Client: My target is the putative N-acetyltransferase YsnE from Bacillales: MVRIEQVLPTDQHLRRLIQALDEDLLQRYDEENIYTIDLDHPDTLKTTFMVAYVDDTPAGCGAIRSLDADSVELKRFFVDSTYRRQGIAGKMLQALEQRAIEQGCQWIRLETGAEQFEATAFYERNGYYRIPVFADYKDDGISLCYEKKLDLDK

My starting design is a 93-residue minibinder: SSEYLDKLGFTFESYEEVRRIYIELIEIFENLIAKGNAKNARRLLRGARRGLNFVERLHREEGTPSEEEVEEIRRMYEDLERKLEELERAQRQ

Backbone model:
Amino acid sequence: MVRIEQVLPTDQHLRRLIQALDEDLLQRYDEENIYTIDLDHPDTLKTTFMVAYVDDTPAGCGAIRSLDADSVELKRFFVDSTYRRQGIAGKMLQALEQRAIEQGCQWIRLETGAEQFEATAFYERNGYYRIPVFADYKDDGISLCYEKKLDLDK
Amino acid sequence: SSEYLDKLGFTFESYEEVRRIYIELIEIFENLIAKGNAKNARRLLRGARRGLNFVERLHREEGTPSEEEVEEIRRMYEDLERKLEELERAQRQ
Repeated sequence: MVRIEQVLPTDQHLRRLIQALDEDLLQRYDEENIYTIDLDHPDTLKTTFMVAYVDDTPAGCGAIRSLDADSVELKRFFVDSTYRRQGIAGKMLQALEQRAIEQGCQWIRLETGAEQFEATAFYERNGYYRIPVFADYKDDGISLCYEKKLDLDK
Repeated sequence: SSEYLDKLGFTFESYEEVRRIYIELIEIFENLIAKGNAKNARRLLRGARRGLNFVERLHREEGTPSEEEVEEIRRMYEDLERKLEELERAQRQ
């Protein structure tokens, strides 16, 4: 049974999942190029965190963070590979998009590396399309930025 | 490596997704090559390898896509690899 819950930034399951993601990123990139989240920083007031559970075991997480009055950024989207092929990523994405809709946002945006083929496939099949770099992301030739327009009447 | 991406939980669902992504990546890859950015071009090529591996496995296990379609993706991969190896050789001079 898949259950998706909004959690506080102090949630221990969230913190363990974020740590696993950050460790994975540090293996791939120089530390100075990694955008980590300080879960104790006041900016988390603009961020909604969610955790997905499979039979009460934490299986993934994700967050949306306000960019402006109309838009959010999808961040820290991670599903433990043990639970791949169970549709958890899609359910997580839908829950985060619905939360953005409830906050009155028309747009959800994200950045991913072009080498993350599986992730780009996932976002594109979920209706995301390419846009120019946004926020503080650099046009470094390998950062891909995406957005999706959300239907506020839902 | 493929083991690394298993931790992130994303997967391809079809040959058509892989082919679309290959087509989208060509311009990005060629721009990286033109700028001499072998490091990021190598990262892209590792992603492309995983796409090829998926298509090869799908053909083997399900019989589709066709062998000819698998070969199309393989040739695209090999062309990218050749261009990157040329750049890397030139940079070692």

What is the site like?

Consultant: The target offers hydrophobic residues such as Phe77, Phe78, Phe117, Ile142 and Leu144, with charged Glu115, Glu118, Glu124 and Arg125 nearby. Every structure and verdict here comes from computation, not measurement. We compare each mutant binder with the baseline, the best design so far.

Client: Binder Leu5, in helix 1, grazes target Arg28, Gln116 and Glu118. Should I expect p.Leu5Glu to boost binding?

Consultant: No, expect a steep decline. No reliable pose emerges, perhaps because a charge replaces a hydrophobic side chain near the target's acidic Glu118.

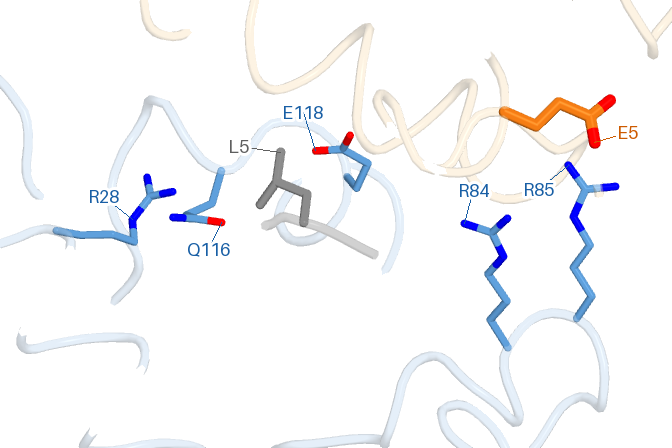
The p.Leu5Glu mutant is overlaid on the baseline pose near Arg28, Gln116 and Glu118, with the old side chain gray, the new one orange and target residues blue. Each close-up shows one of several predicted models, with close polar atoms joined by dashes; only those that persist from model to model count as bonds in the text.

Client: Does removing that same side chain, with p.Leu5Gly, hurt or help?

Consultant: It is predicted to hurt badly, again leaving the pose uncertain. Charge alone cannot explain both mutants, so leucine's bulk or its support of the helix probably matters.

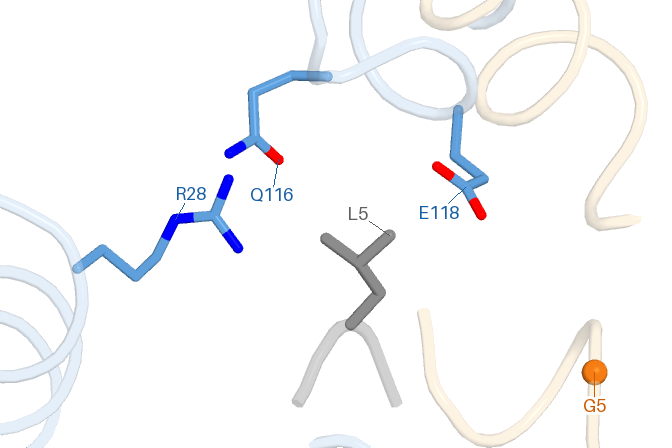
The p.Leu5Gly mutant is overlaid on the baseline pose near target Arg28, Gln116 and Glu118.

Client: Binder Gly47, in helix 3, lightly touches target Glu115 and Phe117. How does p.Gly47Ile affect the thermodynamic favourability of binding?

Consultant: Predicted favourability drops sharply, with no dependable pose. A branched side chain may not fit where the helix approaches the target.

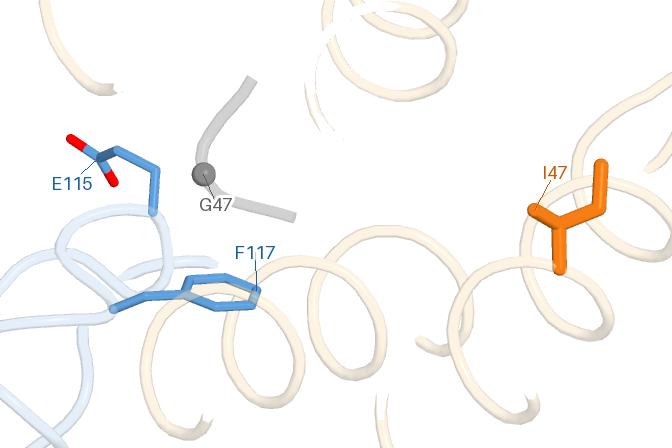
The p.Gly47Ile mutant is overlaid on the baseline pose beside target Glu115 and Phe117.

Client: Binder loop residue Phe10 packs against target Phe77, Glu118, Ala119 and Phe122. Glu17, in helix 2, contacts target Ala121 and forms a salt bridge with Arg125. Comment on p.Phe10Pro with p.Glu17Gly.

Consultant: The pair strongly disfavours predicted binding. Pro10 keeps only target Phe122, and Gly17 has no stable contact. Lost aromatic packing and lost charge pairing could both contribute.

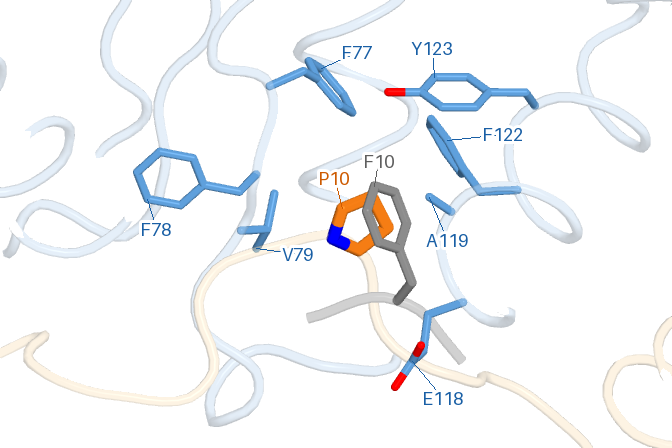
The p.Phe10Pro change is shown with target Phe77, Glu118, Ala119 and Phe122.

Client: Binder Tyr4, in helix 1, rests on target Asp24 and Arg28. Would you expect p.Tyr4Asn to help engagement?

Consultant: No, it should hinder engagement greatly. The binder cannot be placed with confidence, possibly because a short amide cannot replace the ring's broad surface.

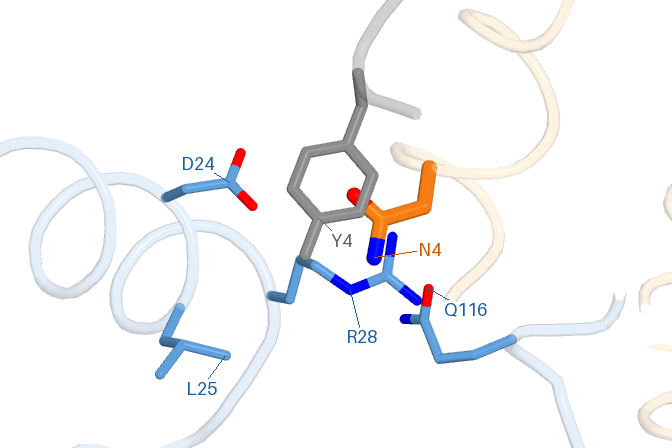
The p.Tyr4Asn mutant is overlaid on the baseline pose near target Asp24 and Arg28.

Client: Binder Phe12, in the loop, packs against target Phe117, Glu118 and Ala121, while Gly51 in helix 3 has no stable contact. Should p.Phe12Leu with p.Gly51Ala boost binding?

Consultant: No, expect about the same. Leu12 loses target Ala121 but keeps the others, and Ala51 reaches Phe117. The gain may offset the loss. The baseline stays.

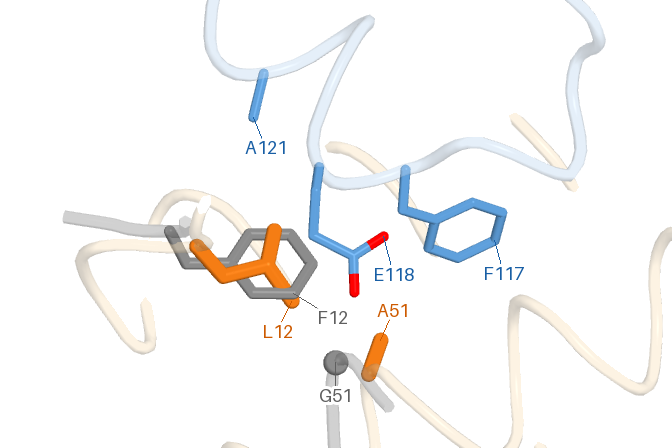
The p.Phe12Leu and p.Gly51Ala changes are shown with target Phe117, Glu118 and Ala121.

Client: Binder Tyr4 lies against target Asp24 and Arg28, and Arg43 in helix 3 against target Tyr29 and Glu115. Does p.Tyr4Phe with p.Arg43Trp hurt or help?

Consultant: It hurts predicted binding severely, and no trustworthy pose remains. The missing hydroxyl could matter, as could a bulky, neutral ring replacing a positive charge near target Glu115.

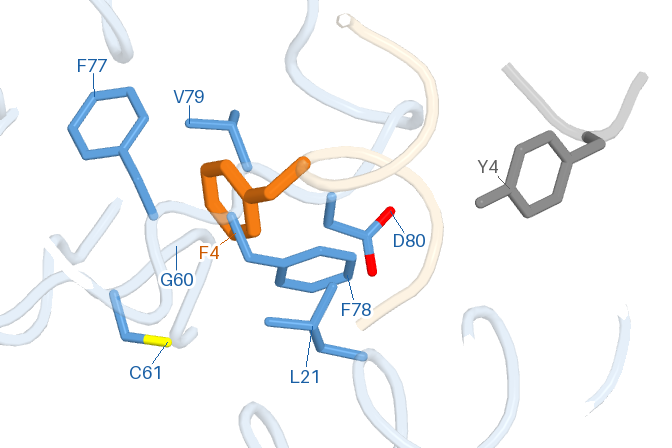
The mutant carrying p.Tyr4Phe is overlaid on the baseline pose, with target Leu21, Phe77, Phe78 and Val79 drawn.

Client: Back at binder Gly47, which skims target Glu115 and Phe117, how does p.Gly47Ala affect favourability?

Consultant: Computed favourability goes far down, again without a reliable pose. Even a methyl group seems too much, suggesting that this spot needs glycine's close approach.

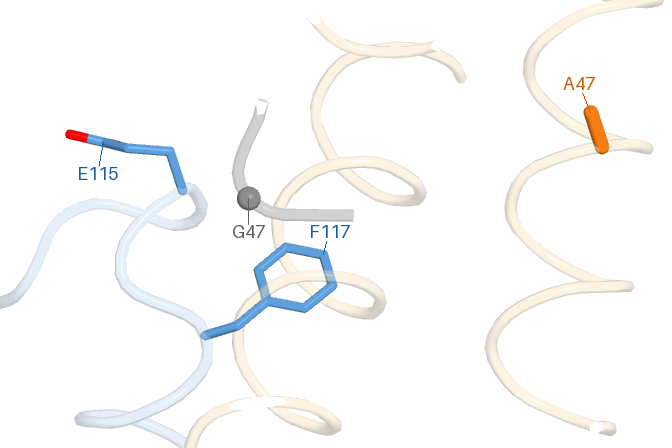
The p.Gly47Ala mutant is overlaid on the baseline pose beside target Glu115 and Phe117.

Client: Binder Leu8, in helix 1, packs against target Phe78, and Ala48, in helix 3, against Phe117. Does p.Leu8Tyr with p.Ala48Val favour binding?

Consultant: It disfavours binding in the prediction. Tyr8 adds packing with target Leu21, Leu25 and Gln116, and hydrogen bonds to Asp24 and the Val79 backbone. However, Val48 loses Phe117, and binder Arg50 sits near the like-charged target Arg28. Those costs may outweigh the new contacts.

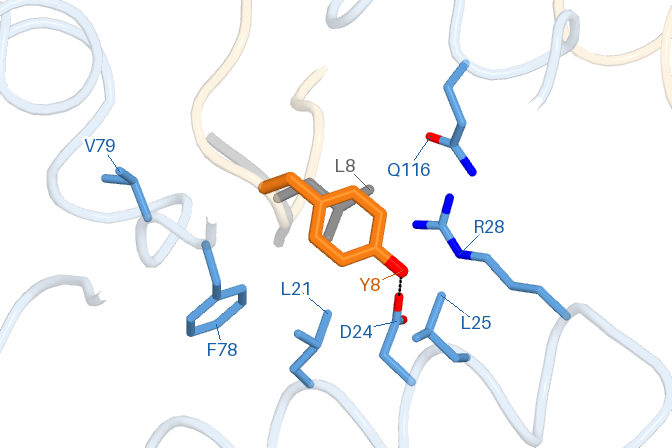
The p.Leu8Tyr change is shown with target Leu21, Asp24, Leu25, Phe78, Val79 and Gln116.

Client: Binder Leu32, in helix 2, touches target Gly141. Would p.Leu32Val help engagement?

Consultant: No, predicted engagement seems unaffected. The shorter valine loses that contact, which suggests it contributes little.

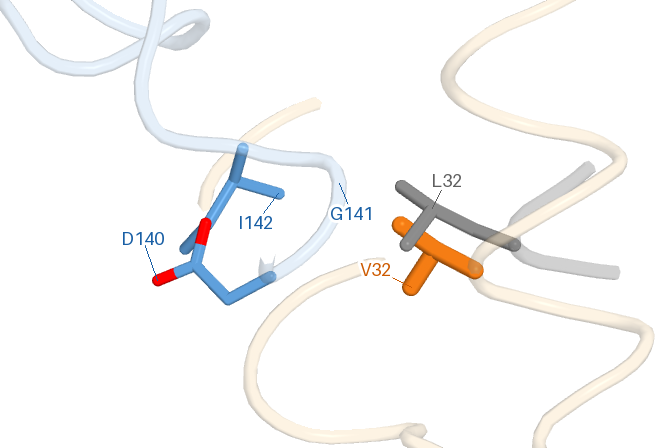
The p.Leu32Val change is shown near target Asp140, Gly141 and Ile142.

Client: Binder Arg57, in helix 3, makes no lasting target contact. Should I expect a boost from p.Arg57Phe?

Consultant: No, expect no real change. Phe57 finds no steady partner either, so the position probably lies outside the interface.

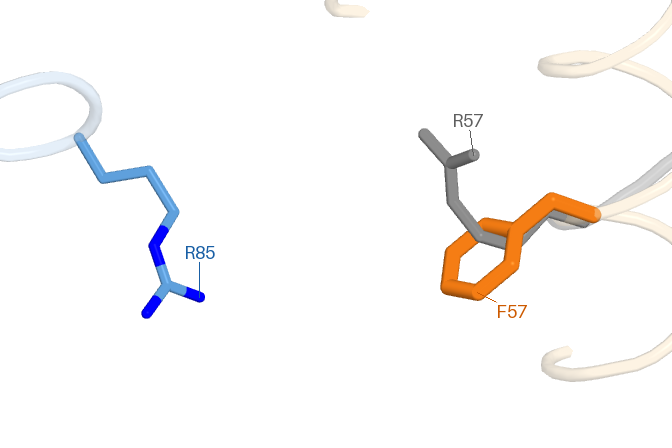
The p.Arg57Phe change is shown with target Arg85.

Client: Binder Ile28, in helix 2, packs against target Leu144. Say whether p.Ile28Met hurts or helps.

Consultant: It is predicted to help, and becomes the baseline. Met28 keeps target Leu144 and adds Ala114, Gly141 and Ile142, although binder Asp6 loses its bonds to target Ser81 and Arg84. A longer, flexible side chain likely fills this hydrophobic patch better.

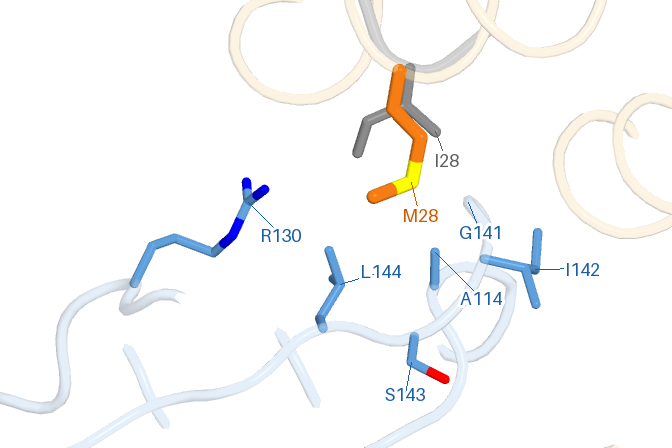
The p.Ile28Met change is shown with target Ala114, Gly141, Ile142 and Leu144.

Client: In helix 1 of this baseline, Glu3 has no stable contact and Lys7 brushes target Asp24, Val79, Asp80 and Ser81. How does p.Glu3Asp with p.Lys7Tyr affect favourability?

Consultant: It goes down in the prediction. Asp3 still has no partner, Tyr7 packs against target Gln116, and binder Leu25 loses target Leu144. The contacts do not clearly explain the decline.

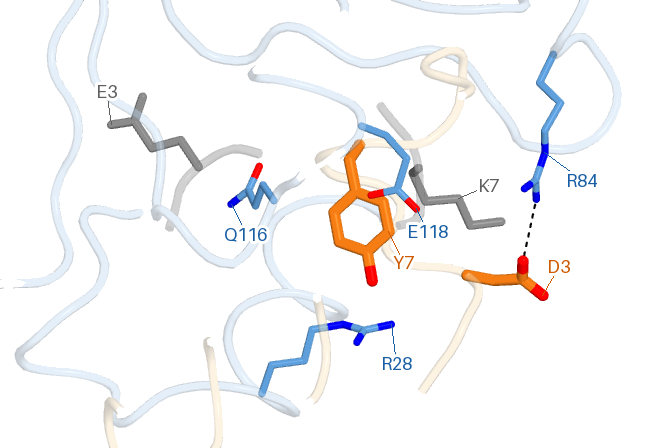
The p.Lys7Tyr and p.Glu3Asp changes are shown near target Arg28, Gln116 and Glu118, with the old binder overlaid on the new pose.

Client: Binder Leu5 now grazes target Tyr29, Glu115 and Gln116, and Gly47 still skims Glu115 and Phe117. Comment on p.Leu5Gln with p.Gly47Phe.

Consultant: It heavily disfavours predicted binding, leaving no credible pose. Either change could be responsible, since both positions already resisted substitution on their own.

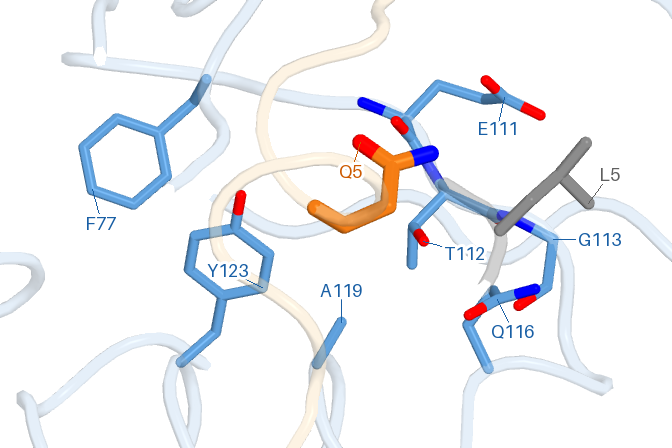
The mutant carrying p.Leu5Gln is overlaid on the baseline pose, with target Phe77, Gly113, Gln116 and Tyr123 drawn.

Client: Binder Leu25, in helix 2, packs against target Phe117 and Leu144, and Ala48 also meets Phe117. Would you expect p.Leu25Ser with p.Ala48Phe to help?

Consultant: Yes, it should help, and both changes join Met28 in the baseline. Ser25 gives up target Leu144, while both new residues contact Phe117. The small serine may make room for aromatic packing by Phe48, but neither change is assessed alone.

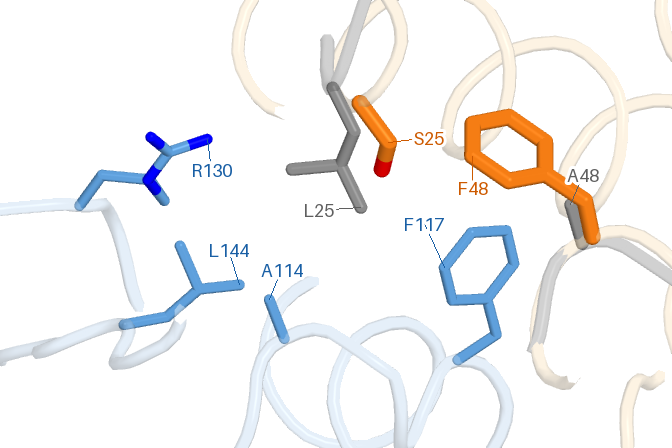
The p.Leu25Ser and p.Ala48Phe changes are shown with target Ala114, Phe117 and Leu144.

Client: Binder Arg20, in helix 2, forms a salt bridge with target Glu124, and the new Phe48 meets Phe117. Should p.Arg20Met with p.Phe48Leu boost binding?

Consultant: No, expect a large decline. Met20 loses the bridge. Leu48 still touches target Phe117, but binder Tyr22 no longer does. The lost charge, the lost ring or both could be responsible.

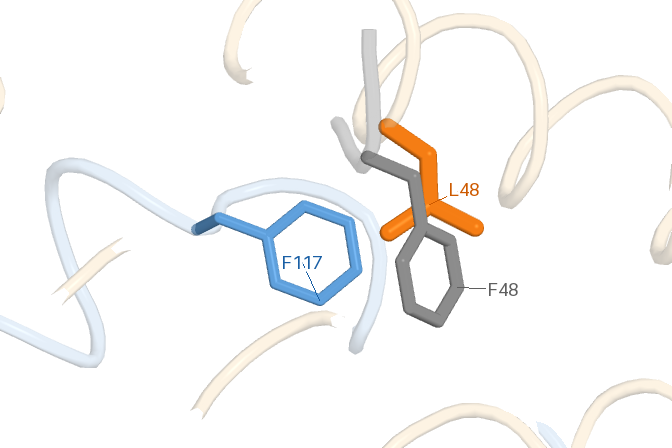
The p.Phe48Leu change is shown beside target Phe117.

Client: Binder Ser1, at the chain's tip, has no steady contact, and Lys7 now hydrogen-bonds to target Ser81 through the backbone. Does p.Ser1Gln with p.Lys7Pro hurt or help?

Consultant: Neither, by prediction, so the baseline stays. Gln1 remains free, and Pro7 trades Ser81 for packing against target Arg28. Binder Gly9 also loses its backbone bond to target Val79, so this stretch seems able to rearrange.

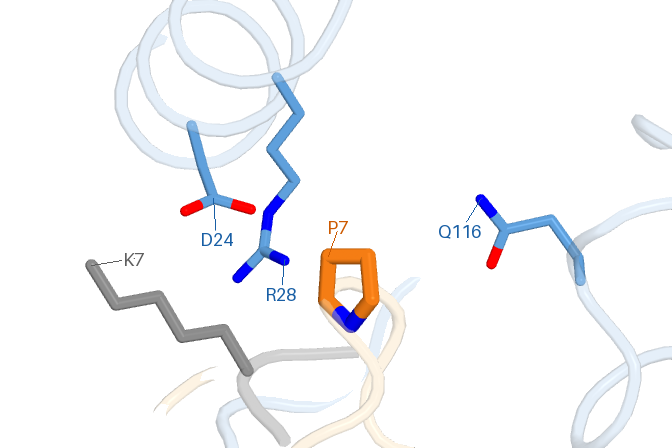
The p.Lys7Pro change is shown near target Asp24, Arg28 and Gln116, with the old binder overlaid on the new pose.

Client: Binder Ile21, in helix 2, packs against target Phe117, Thr120 and Ala121. How does p.Ile21Tyr affect favourability?

Consultant: Predicted favourability falls steeply. Tyr21 keeps only target Phe117, while binder Phe12 loses Ala121 and binder Tyr22 loses Phe117. The ring is probably too large and disturbs its neighbours' packing.

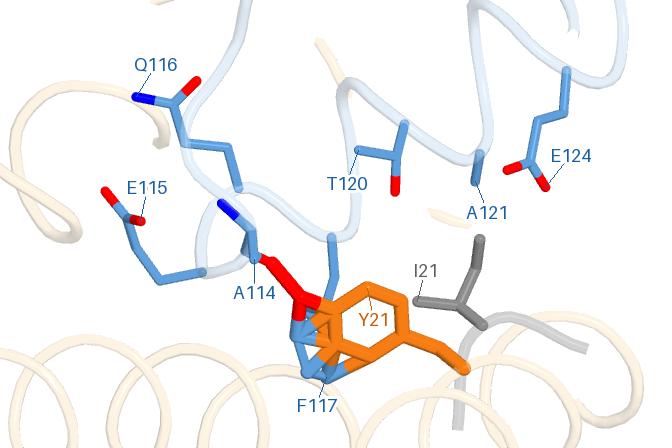
The p.Ile21Tyr change is shown with target Phe117, Thr120 and Ala121.

Client: Which design is best overall?

Consultant: The one carrying p.Leu25Ser, p.Ile28Met and p.Ala48Phe. It has a confidently modelled interface and is predicted to bind far better than the start.

Its sequence is: SSEYLDKLGFTFESYEEVRRIYIESIEMFENLIAKGNAKNARRLLRGFRRGLNFVERLHREEGTPSEEEVEEIRRMYEDLERKLEELERAQRQ

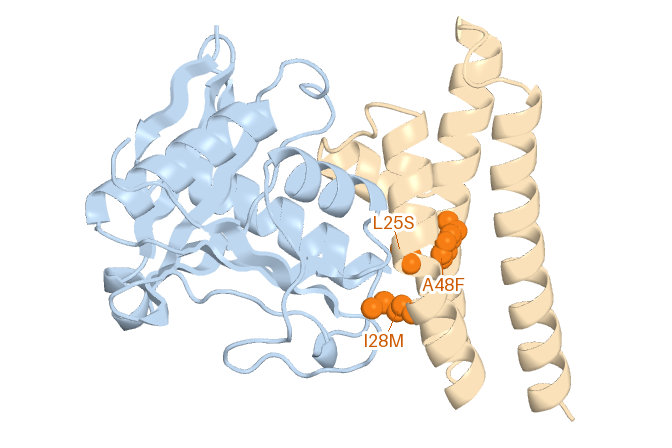
The final complex shows the target in pale blue, the binder in pale orange and the side chains that differ from the start as orange spheres.

Client: What does this target want from a binder?

Consultant: The predictions favour close, mostly hydrophobic packing around target Phe117, from binder Phe12, Ile21, Tyr22, Leu44 and Phe48, with Phe48 accompanied by a small Ser25. They favour flexible Met28 against target Ala114, Gly141 and Leu144, and retain aromatic Phe10 against target Phe77 and Phe122.

Around that core, the best model has salt bridges from binder Glu13 and Glu17 to target Arg125, Arg20 to Glu124, Arg43 to Glu115 and Arg50 to Glu118, though none is assessed alone.

The predictions also favour keeping binder Tyr4, Leu5 and Gly47, even though the last two make only light contact at the start. Positions 32 and 57 look more forgiving. They argue against any side chain at 47, a bulky ring at 21, and shrinking Tyr4 or replacing Leu5 with glycine or a polar residue.